# An antibody Fv against a molybdopterin synthase sulfur carrier subunit

Our starting design is an antibody Fv set against the molybdopterin synthase sulfur carrier subunit of Cerasicoccus. Every structure and binding effect here is a computed prediction, not an experimental finding.

Target: MKSVTMLYFAQLSAQAGCAEERWETDVSSLQELFAELKQQHTWTLSLNKVRFARNDAFCAADESFDDGDVLAIMPPMSGG

Starting design: VH: QVQLLESGAVLARPGTSVKISCKASGFLYKHFYIHWVKQRPGQGLEWIGGNDSATNKVMYDPKFQGRVTITADTSTSTVFMELSSLRSEDTAVYYCARVILGIFMYWGQGTLVTVSS VL: DIQMTQSPSSLSASVGDRVTITCKASQDISNALSWYQQKPEKAPKSLIYYADILEDGVPSRFSGSGSGTDYTLTISSLQPEDFATYYCLQTFTYPPTFGGGTKVEIK

The two are predicted to dock like this:
Amino acid sequence: MKSVTMLYFAQLSAQAGCAEERWETDVSSLQELFAELKQQHTWTLSLNKVRFARNDAFCAADESFDDGDVLAIMPPMSGG
Amino acid sequence: QVQLLESGAVLARPGTSVKISCKASGFLYKHFYIHWVKQRPGQGLEWIGGNDSATNKVMYDPKFQGRVTITADTSTSTVFMELSSLRSEDTAVYYCARVILGIFMYWGQGTLVTVSS
Amino acid sequence: DIQMTQSPSSLSASVGDRVTITCKASQDISNALSWYQQKPEKAPKSLIYYADILEDGVPSRFSGSGSGTDYTLTISSLQPEDFATYYCLQTFTYPPTFGGGTKVEIK
Repeated sequence: MKSVTMLYFAQLSAQAGCAEERWETDVSSLQELFAELKQQHTWTLSLNKVRFARNDAFCAADESFDDGDVLAIMPPMSGG
Repeated sequence: QVQLLESGAVLARPGTSVKISCKASGFLYKHFYIHWVKQRPGQGLEWIGGNDSATNKVMYDPKFQGRVTITADTSTSTVFMELSSLRSEDTAVYYCARVILGIFMYWGQGTLVTVSS
Repeated sequence: DIQMTQSPSSLSASVGDRVTITCKASQDISNALSWYQQKPEKAPKSLIYYADILEDGVPSRFSGSGSGTDYTLTISSLQPEDFATYYCLQTFTYPPTFGGGTKVEIK
């Protein structure tokens, strides 16, 4: 069981009803975590449209994360 | 409710120092990056300094290097900016802002510092 | 340091007009550009980040575009509440640098 701090931006924040929340999970990758959050918050964006950041640095969706991490999910950006 | 609350307005004499506080509340993440921005009356925004997330060191604009010190008290979720050797051009509103992934997401209400003889 | 040249410095427009504000960076900033709105005696407010992502709660008449060195904020149909000063900010390299600002006045 990991406990992380989630940060949401733009439409993801609006749909979740919060910009930040604590989230407890047993999954190991960011993409699995996104699936849990998408179900809970009924997000419409698919995995391939979002960007992830771990501890203030952008990262890949197949990365793992640790207990106590601060994780961010952003909607699509142009360029990059 | 996420807030950055700055300390009250200051009237200071030239050559003295001022220390402004920025207290964060409602944030779940205890490690947050606060940056400071200066705005002289009728003028634009000017970055002063802030904690760099990549290095975890405080970075300063060279214009302020040597006169400004940014410190934090994590037990009270408060960041401080101290500006020394005050002069008339230091009369300004000083904003703190929480920076996430380079985005100045949340701003304090601003602290007016007035430097007069 | 990266210079941000923002233009125009001020403009007047009528309600319903399309307004365009530009920022030019002295070097490629890879879309690390955000836009802020500031009303008199208020703190700045985030509008757009990473060139074109609209902050939650910002009206859809606001949009951002651009890449490389050239970036644009557009208000598609100006409203009375859009009277404000607008700033761009690059955060690609230290020090972060603001554009000079654009004061938008409603005729």

Numbering runs sequentially along each chain, without an antibody scheme. VH Ile100, Leu101, Ile103 and Met105 gather with VL Tyr49 around target Phe9. VH Leu28 and Arg98 engage target Glu20, while VH Ser53 hydrogen-bonds to target Asp56. VL Tyr50 and Ile53 cover target Met74 and Met77. Each variant is compared with the parent sequence, the best design so far.

## The Phe9 and Asp56 surfaces

VH Ile100, in CDR-H3, rests against target Phe9. How would you characterise the effect of VH Ile100→Leu?

Result: Strongly unfavourable, with predicted binding much weaker. Leucine still meets Phe9, so contacts do not explain the loss. Isoleucine's branch near the backbone may help shape the loop.

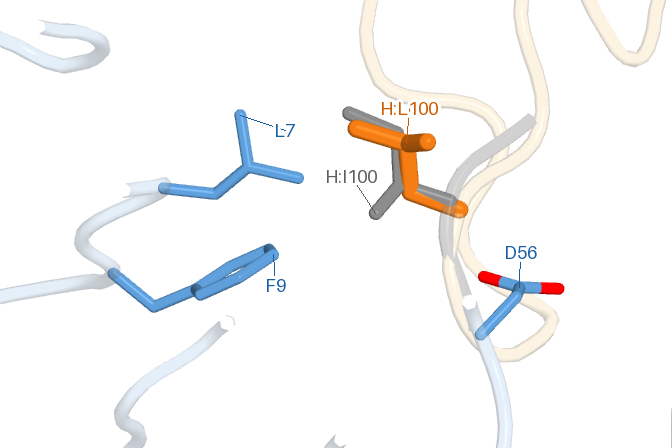
VH Ile100→Leu beside target Leu7, Phe9 and Asp56, with the old side chain gray, the new one orange and target residues blue. The close-ups each come from a single predicted structure, whose polar contacts are dashed; a bond that most other predictions lack is treated as absent in the text.

VL Glu55, in CDR-L2, only grazes target Ala10. Could VL Glu55→Tyr give a tighter hold?

Result: No, the modelled hold is far looser. Tyrosine makes no lasting target contact. VH Ile100 shifts to target Leu7, both it and VH Leu101 leave Phe9, and VH Tyr33 loses target Asp56. The glutamate may support the surrounding loops.

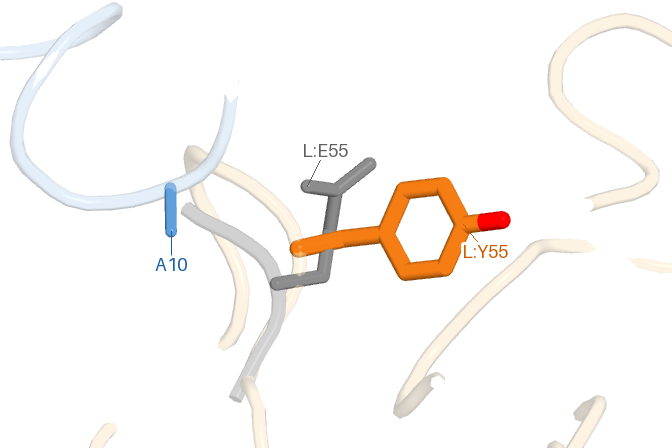
VL Glu55→Tyr with target Ala10.

VH Ser53, in CDR-H2, touches and hydrogen-bonds to target Asp56. Is binding diminished by VH Ser53→Tyr?

Result: Yes, predicted binding falls. Tyrosine touches target Asn55 and Asp56 but bonds to Asn55 instead, and VL Asp52 loses its hydrogen bond to target Ser78. A short hydroxyl side chain probably suits the Asp56 carboxylate better.

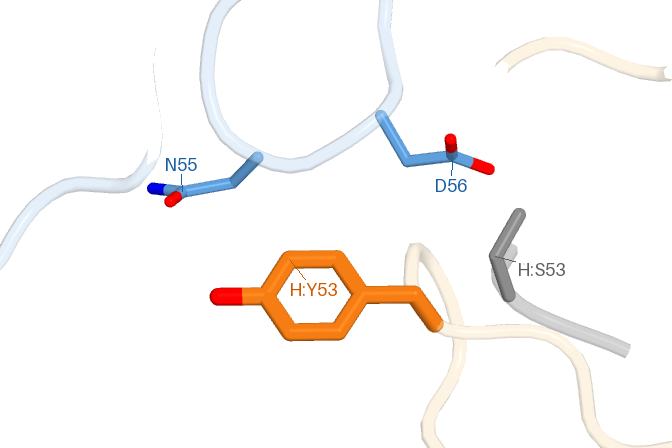
VH Ser53→Tyr with target Asn55 and Asp56.

Next door, VH Ala54 has no consistent target contact. Should we consider VH Ala54→Gln a downgrade?

Result: No, a predicted upgrade, and it enters the parent sequence. Glutamine hydrogen-bonds to the backbone of target Asn55 and Asp56, and VH Tyr29 picks up target Thr5. The longer arm and its amide apparently reach loop backbone that alanine cannot.

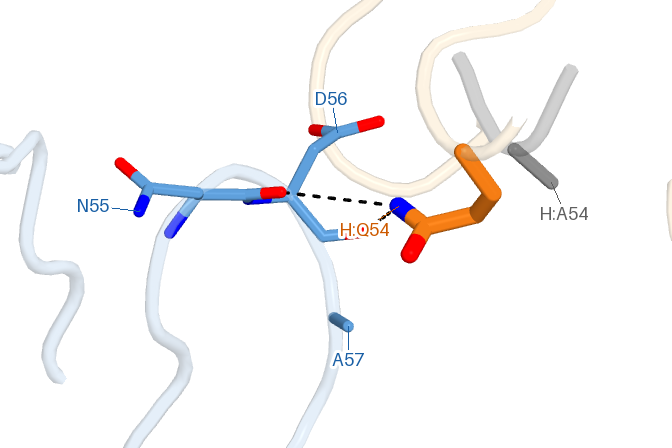
VH Ala54→Gln with target Asn55, Asp56 and Ala57.

## The Met77 loop, the centre and the rim

VL Asn31, in CDR-L1, initially bonds to the target Ser78 backbone but has no stable contact in the current parent. What is the effect of VL Asn31→Ile?

Result: Favourable. Predicted binding improves, and the change is kept. Isoleucine settles against target Met77, and this nonpolar pairing seems to outweigh the loss of VL Asp52's hydrogen bond to Ser78.

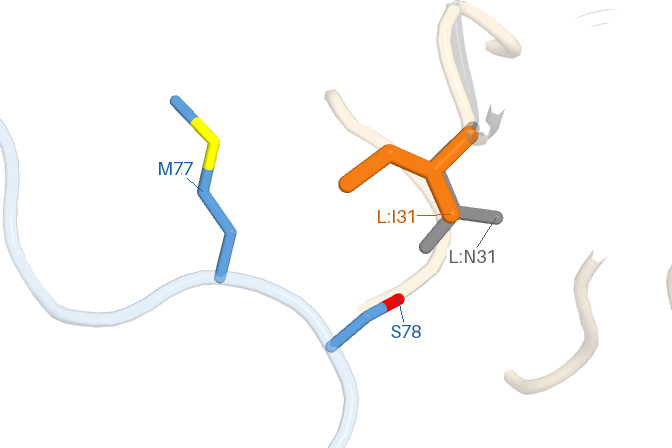
VL Asn31→Ile with target Met77 and Ser78.

VH Leu101 nestles among target Phe9, Ala53, Asp56 and Phe58, with a backbone hydrogen bond to Asp56. Could VH Leu101→Tyr tighten the hold?

Result: No, the predicted hold is far looser, and no reliable binding arrangement emerges. A rigid aromatic ring plausibly fits this enclosed spot poorly.

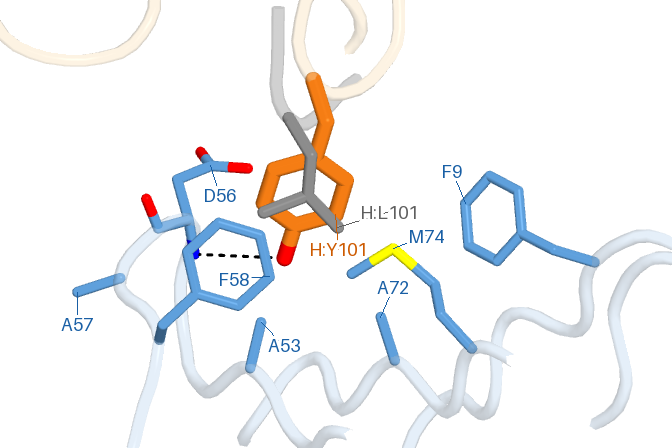
VH Leu101→Tyr among target Phe9, Ala53, Asp56, Phe58 and Met74.

VL Asp56, in CDR-L2, lies against target Ala10 and Ala14. Does VL Asp56→Val diminish binding?

Result: No, predicted binding is about the same, and the parent stands. Valine keeps only Ala10, while VL Asp52 regains its bond to target Ser78. The charge appears dispensable here.

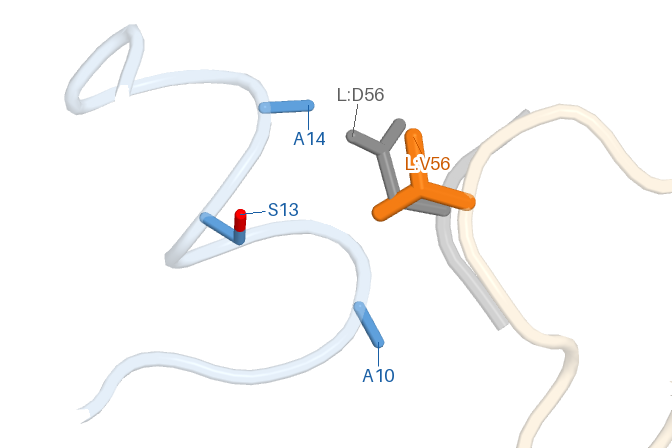
VL Asp56→Val with target Ala10, Ser13 and Ala14.

VH Tyr29, in CDR-H1, contacts target Val70, while VH Gly102, in CDR-H3, makes no persistent contact. Is VH Tyr29→Ala + VH Gly102→Lys a downgrade?

Result: No, a modelled upgrade, and both changes carry forward. Alanine still reaches Val70, so the ring seems unnecessary, and lysine finds no lasting partner on the target. The contacts do not explain the gain, and neither change can take the credit alone.

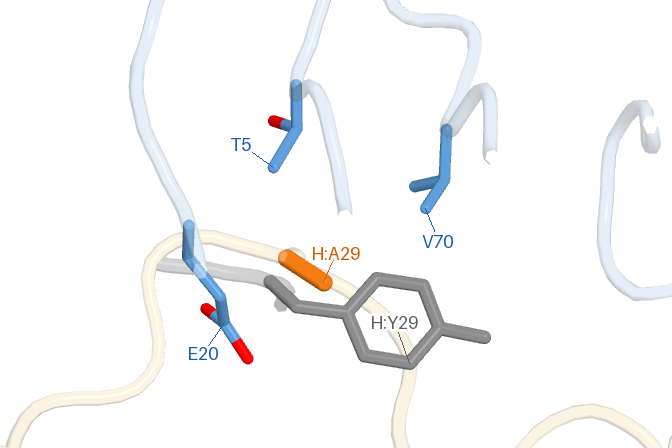
VH Tyr29→Ala with target Thr5, Glu20 and Val70.

## The VL face and the VH loops

VL Tyr49, a framework residue, lies against target Phe9 and Met74 and hydrogen-bonds to the Ala10 backbone. How would you describe the effect of VL Tyr49→Lys?

Result: Strongly unfavourable. Predicted binding suffers greatly, and the Fv cannot be placed with confidence. A flexible, charged chain is probably a poor substitute for a ring on this nonpolar patch.

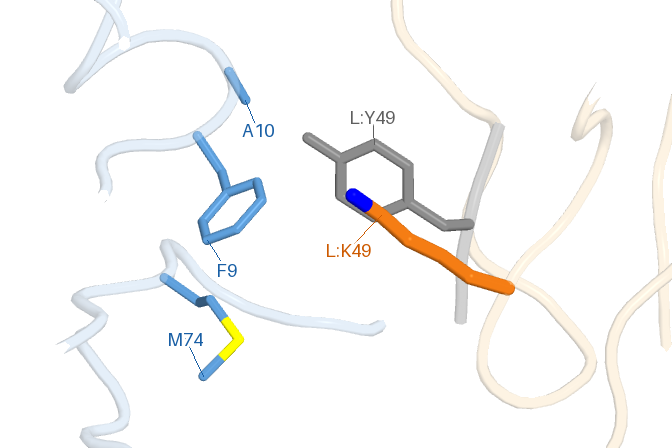
VL Tyr49→Lys with target Phe9, Ala10 and Met74.

VH Tyr106 brushes target Ala19, and VL Ile53 covers target Met74, Pro76 and Met77. Could VH Tyr106→Ile + VL Ile53→Ser give a tighter hold?

Result: No, a much looser one is predicted. VH Ile106 has no steady partner, and VL Ser53 only skims Pro76 and Met77. VL Ile31 loses Met77, VL Tyr49 loses its bond to target Ala10, and VH Ile100 gains target Leu7. Lost nonpolar cover is a plausible cause, though the two changes cannot be separated.

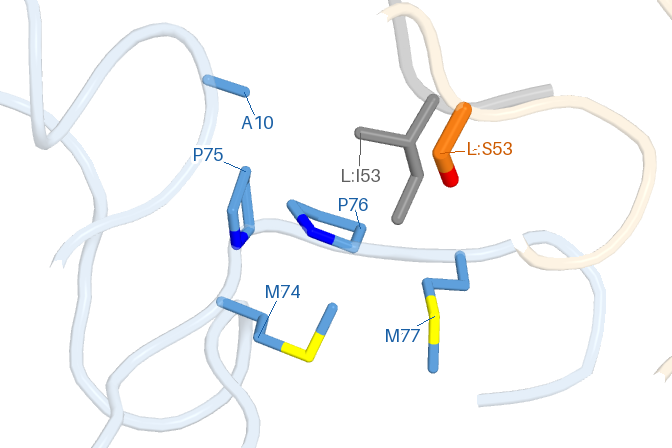
VL Ile53→Ser with target Met74, Pro76 and Met77.

Return to VL Asp56, against target Ala10 and Ala14. Is binding diminished by VL Asp56→Ser?

Result: No, it is essentially undiminished in the prediction, and the parent stays. Serine, like valine, retains only Ala10, suggesting that the Ala14 contact contributes little.

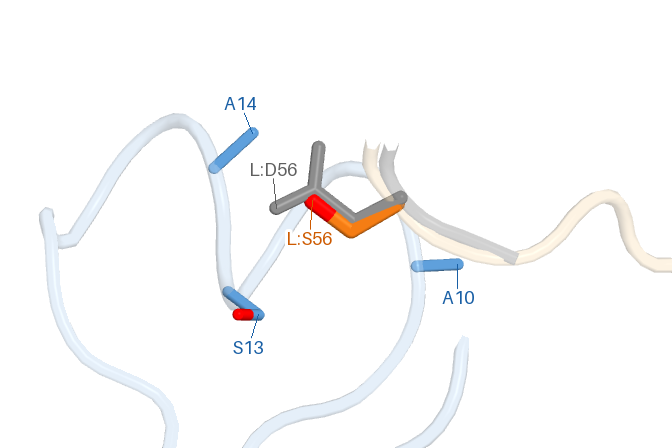
VL Asp56→Ser with target Ala10, Ser13 and Ala14.

Recall that VL Tyr49 touches target Phe9 and Met74 and bonds to Ala10. Is VL Tyr49→Trp a downgrade?

Result: Yes, a predicted downgrade, though milder than with lysine. Tryptophan keeps Phe9 and Met74 but lacks the hydrogen bond, and VH Leu101 and Ile103 lose Phe9. The site seems to prefer tyrosine's ring size and hydroxyl together.

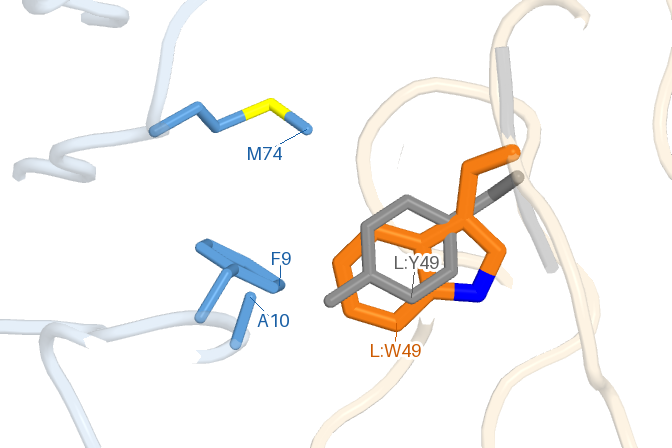
VL Tyr49→Trp with target Phe9, Ala10 and Met74.

VH Leu101 now touches target Ala57 as well as Phe9, Ala53, Asp56 and Phe58. VL Tyr50 covers target Phe58, Met74 and Met77. What is the effect of VH Leu101→Phe + VL Tyr50→Gln?

Result: Strongly unfavourable for predicted binding, with no dependable placement of the Fv. Added bulk at one position, a lost ring at the other, or both could be responsible.

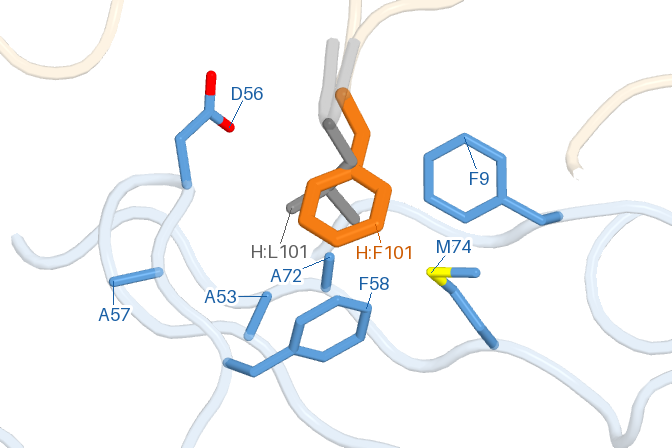
VH Leu101→Phe among target Phe9, Ala53, Asp56, Phe58 and Met74.

VH Gly26, in CDR-H1, has no regular target contact, while VL Asp56 meets target Ala10 and Ala14. Could VH Gly26→Leu + VL Asp56→His tighten the hold?

Result: No, the computed hold is looser. The new leucine has no steady contact, and the new histidine keeps only Ala14. VH Leu28 loses target Glu20, including their backbone hydrogen bond, and Glu21, while VH His31 gains target Asn55 and Val70. Replacing glycine may reshape CDR-H1, but neither change is tested alone.

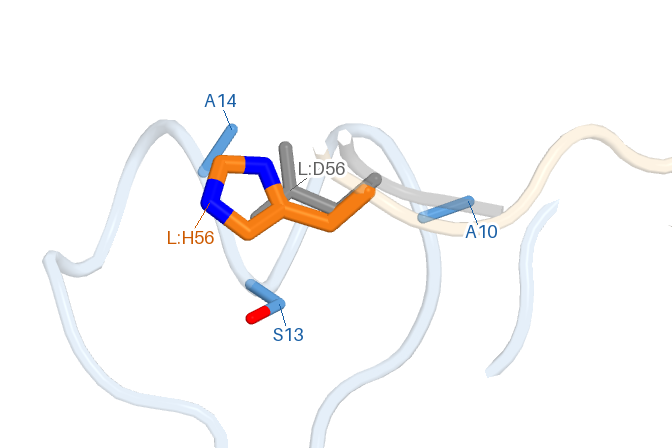
VL Asp56→His with target Ala10, Ser13 and Ala14.

VH Ile100 still rests against target Phe9. Does VH Ile100→Tyr diminish binding?

Result: Yes, predicted binding drops sharply. Tyrosine reaches target Leu7, Phe9, Asp56, Val70 and Ala72 and bonds to the Asp56 backbone, yet VH Gln54 loses its bond to target Asn55. Taken with leucine, this suggests that isoleucine's shape matters more than extra contact.

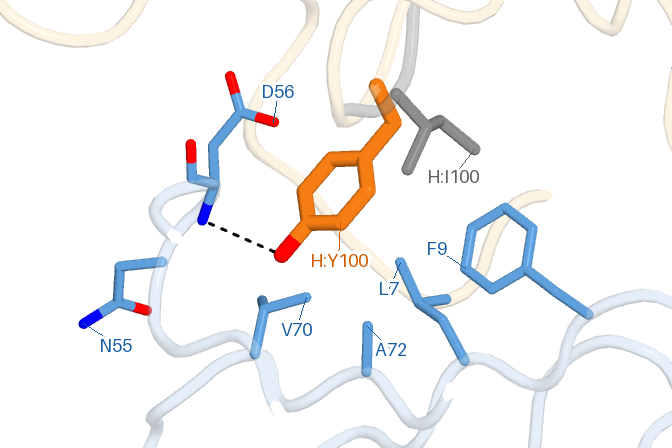
VH Ile100→Tyr with target Leu7, Phe9, Asp56, Val70 and Ala72.

Consider again VL Glu55 and its faint contact with target Ala10. Should VL Glu55→Leu count as a downgrade?

Result: Yes, a large one in the prediction. Leucine has no lasting target contact. VH Ile103 loses target Phe9, VL Ile31 loses target Met77, and VL Tyr49 loses its bond to Ala10. As with tyrosine, the scattered losses suggest that glutamate helps organise the binding surface.

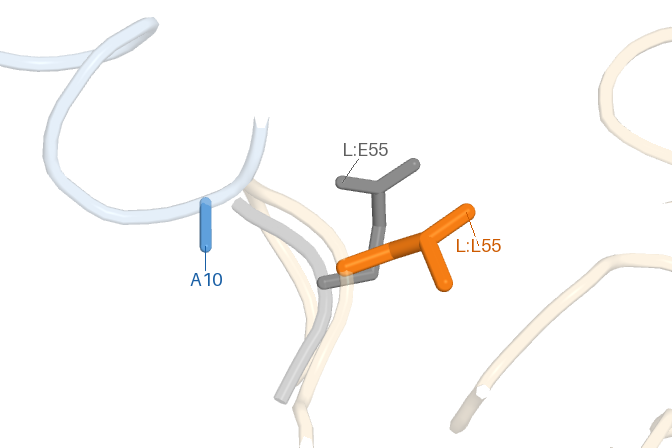
VL Glu55→Leu with target Ala10.

VH Leu101 fills the space among target Phe9, Ala53, Asp56, Ala57 and Phe58. How would you characterise VH Leu101→Phe on its own?

Result: Strongly unfavourable, as predicted binding falls far. Phenylalanine keeps the backbone bond to Asp56 but trades Ala57 and Phe58 for target Ala72 and Met74, and VH Gln54 loses its bond to target Asn55. The ring seems to sit differently from leucine, and it suffices for a large loss without any change to VL Tyr50.

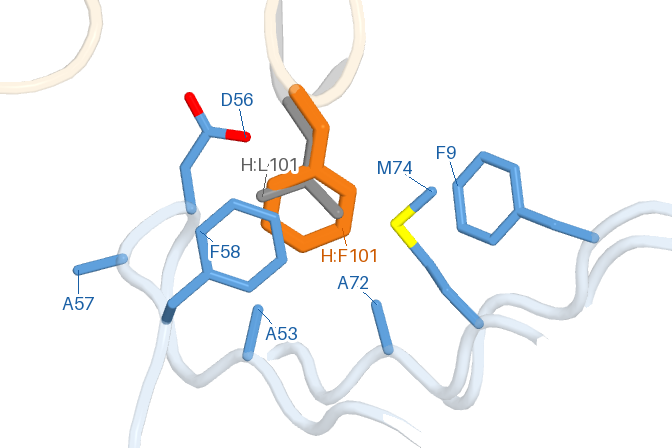
VH Leu101→Phe with target Phe9, Ala57, Phe58, Ala72 and Met74.

## The whole interface

The best design carries VH Tyr29→Ala + VH Ala54→Gln + VH Gly102→Lys + VL Asn31→Ile. It is predicted to bind far better than the start, with a confidently modelled interface.

Final design: VH: QVQLLESGAVLARPGTSVKISCKASGFLAKHFYIHWVKQRPGQGLEWIGGNDSQTNKVMYDPKFQGRVTITADTSTSTVFMELSSLRSEDTAVYYCARVILKIFMYWGQGTLVTVSS VL: DIQMTQSPSSLSASVGDRVTITCKASQDISIALSWYQQKPEKAPKSLIYYADILEDGVPSRFSGSGSGTDYTLTISSLQPEDFATYYCLQTFTYPPTFGGGTKVEIK

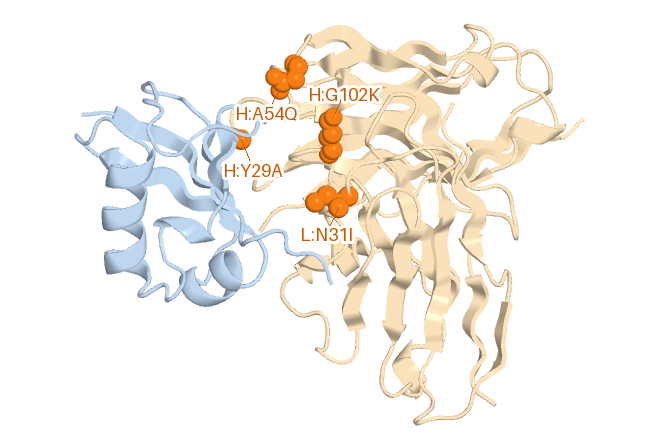
The final complex, with the target pale blue, the binder pale orange and side chains that differ from the start as orange spheres.

What, then, does this target want? The predictions favour a closely fitted nonpolar cluster around target Phe9: isoleucine at VH 100, leucine at VH 101 and tyrosine at VL 49, whose hydroxyl can reach the target Ala10 backbone. At the target's Asn55–Asp56 loop, they favour short, polar VH Ser53 beside the longer amide of VH Gln54. Target Met77 suits nonpolar cover from VL Ile31, alongside VL Tyr50 and Ile53.

The VH Arg98 salt bridge and VH Leu28 backbone bond to target Glu20 persist, though neither residue is varied. VH Ala29 and Lys102 are supported only as a pair, and VL 56 tolerates valine or serine.

The predictions argue against aromatic rings at VH 53, 100 and 101, against even leucine at VH 100, and against lysine or tryptophan at VL 49. They also favour keeping VL Glu55, however little of the target it touches.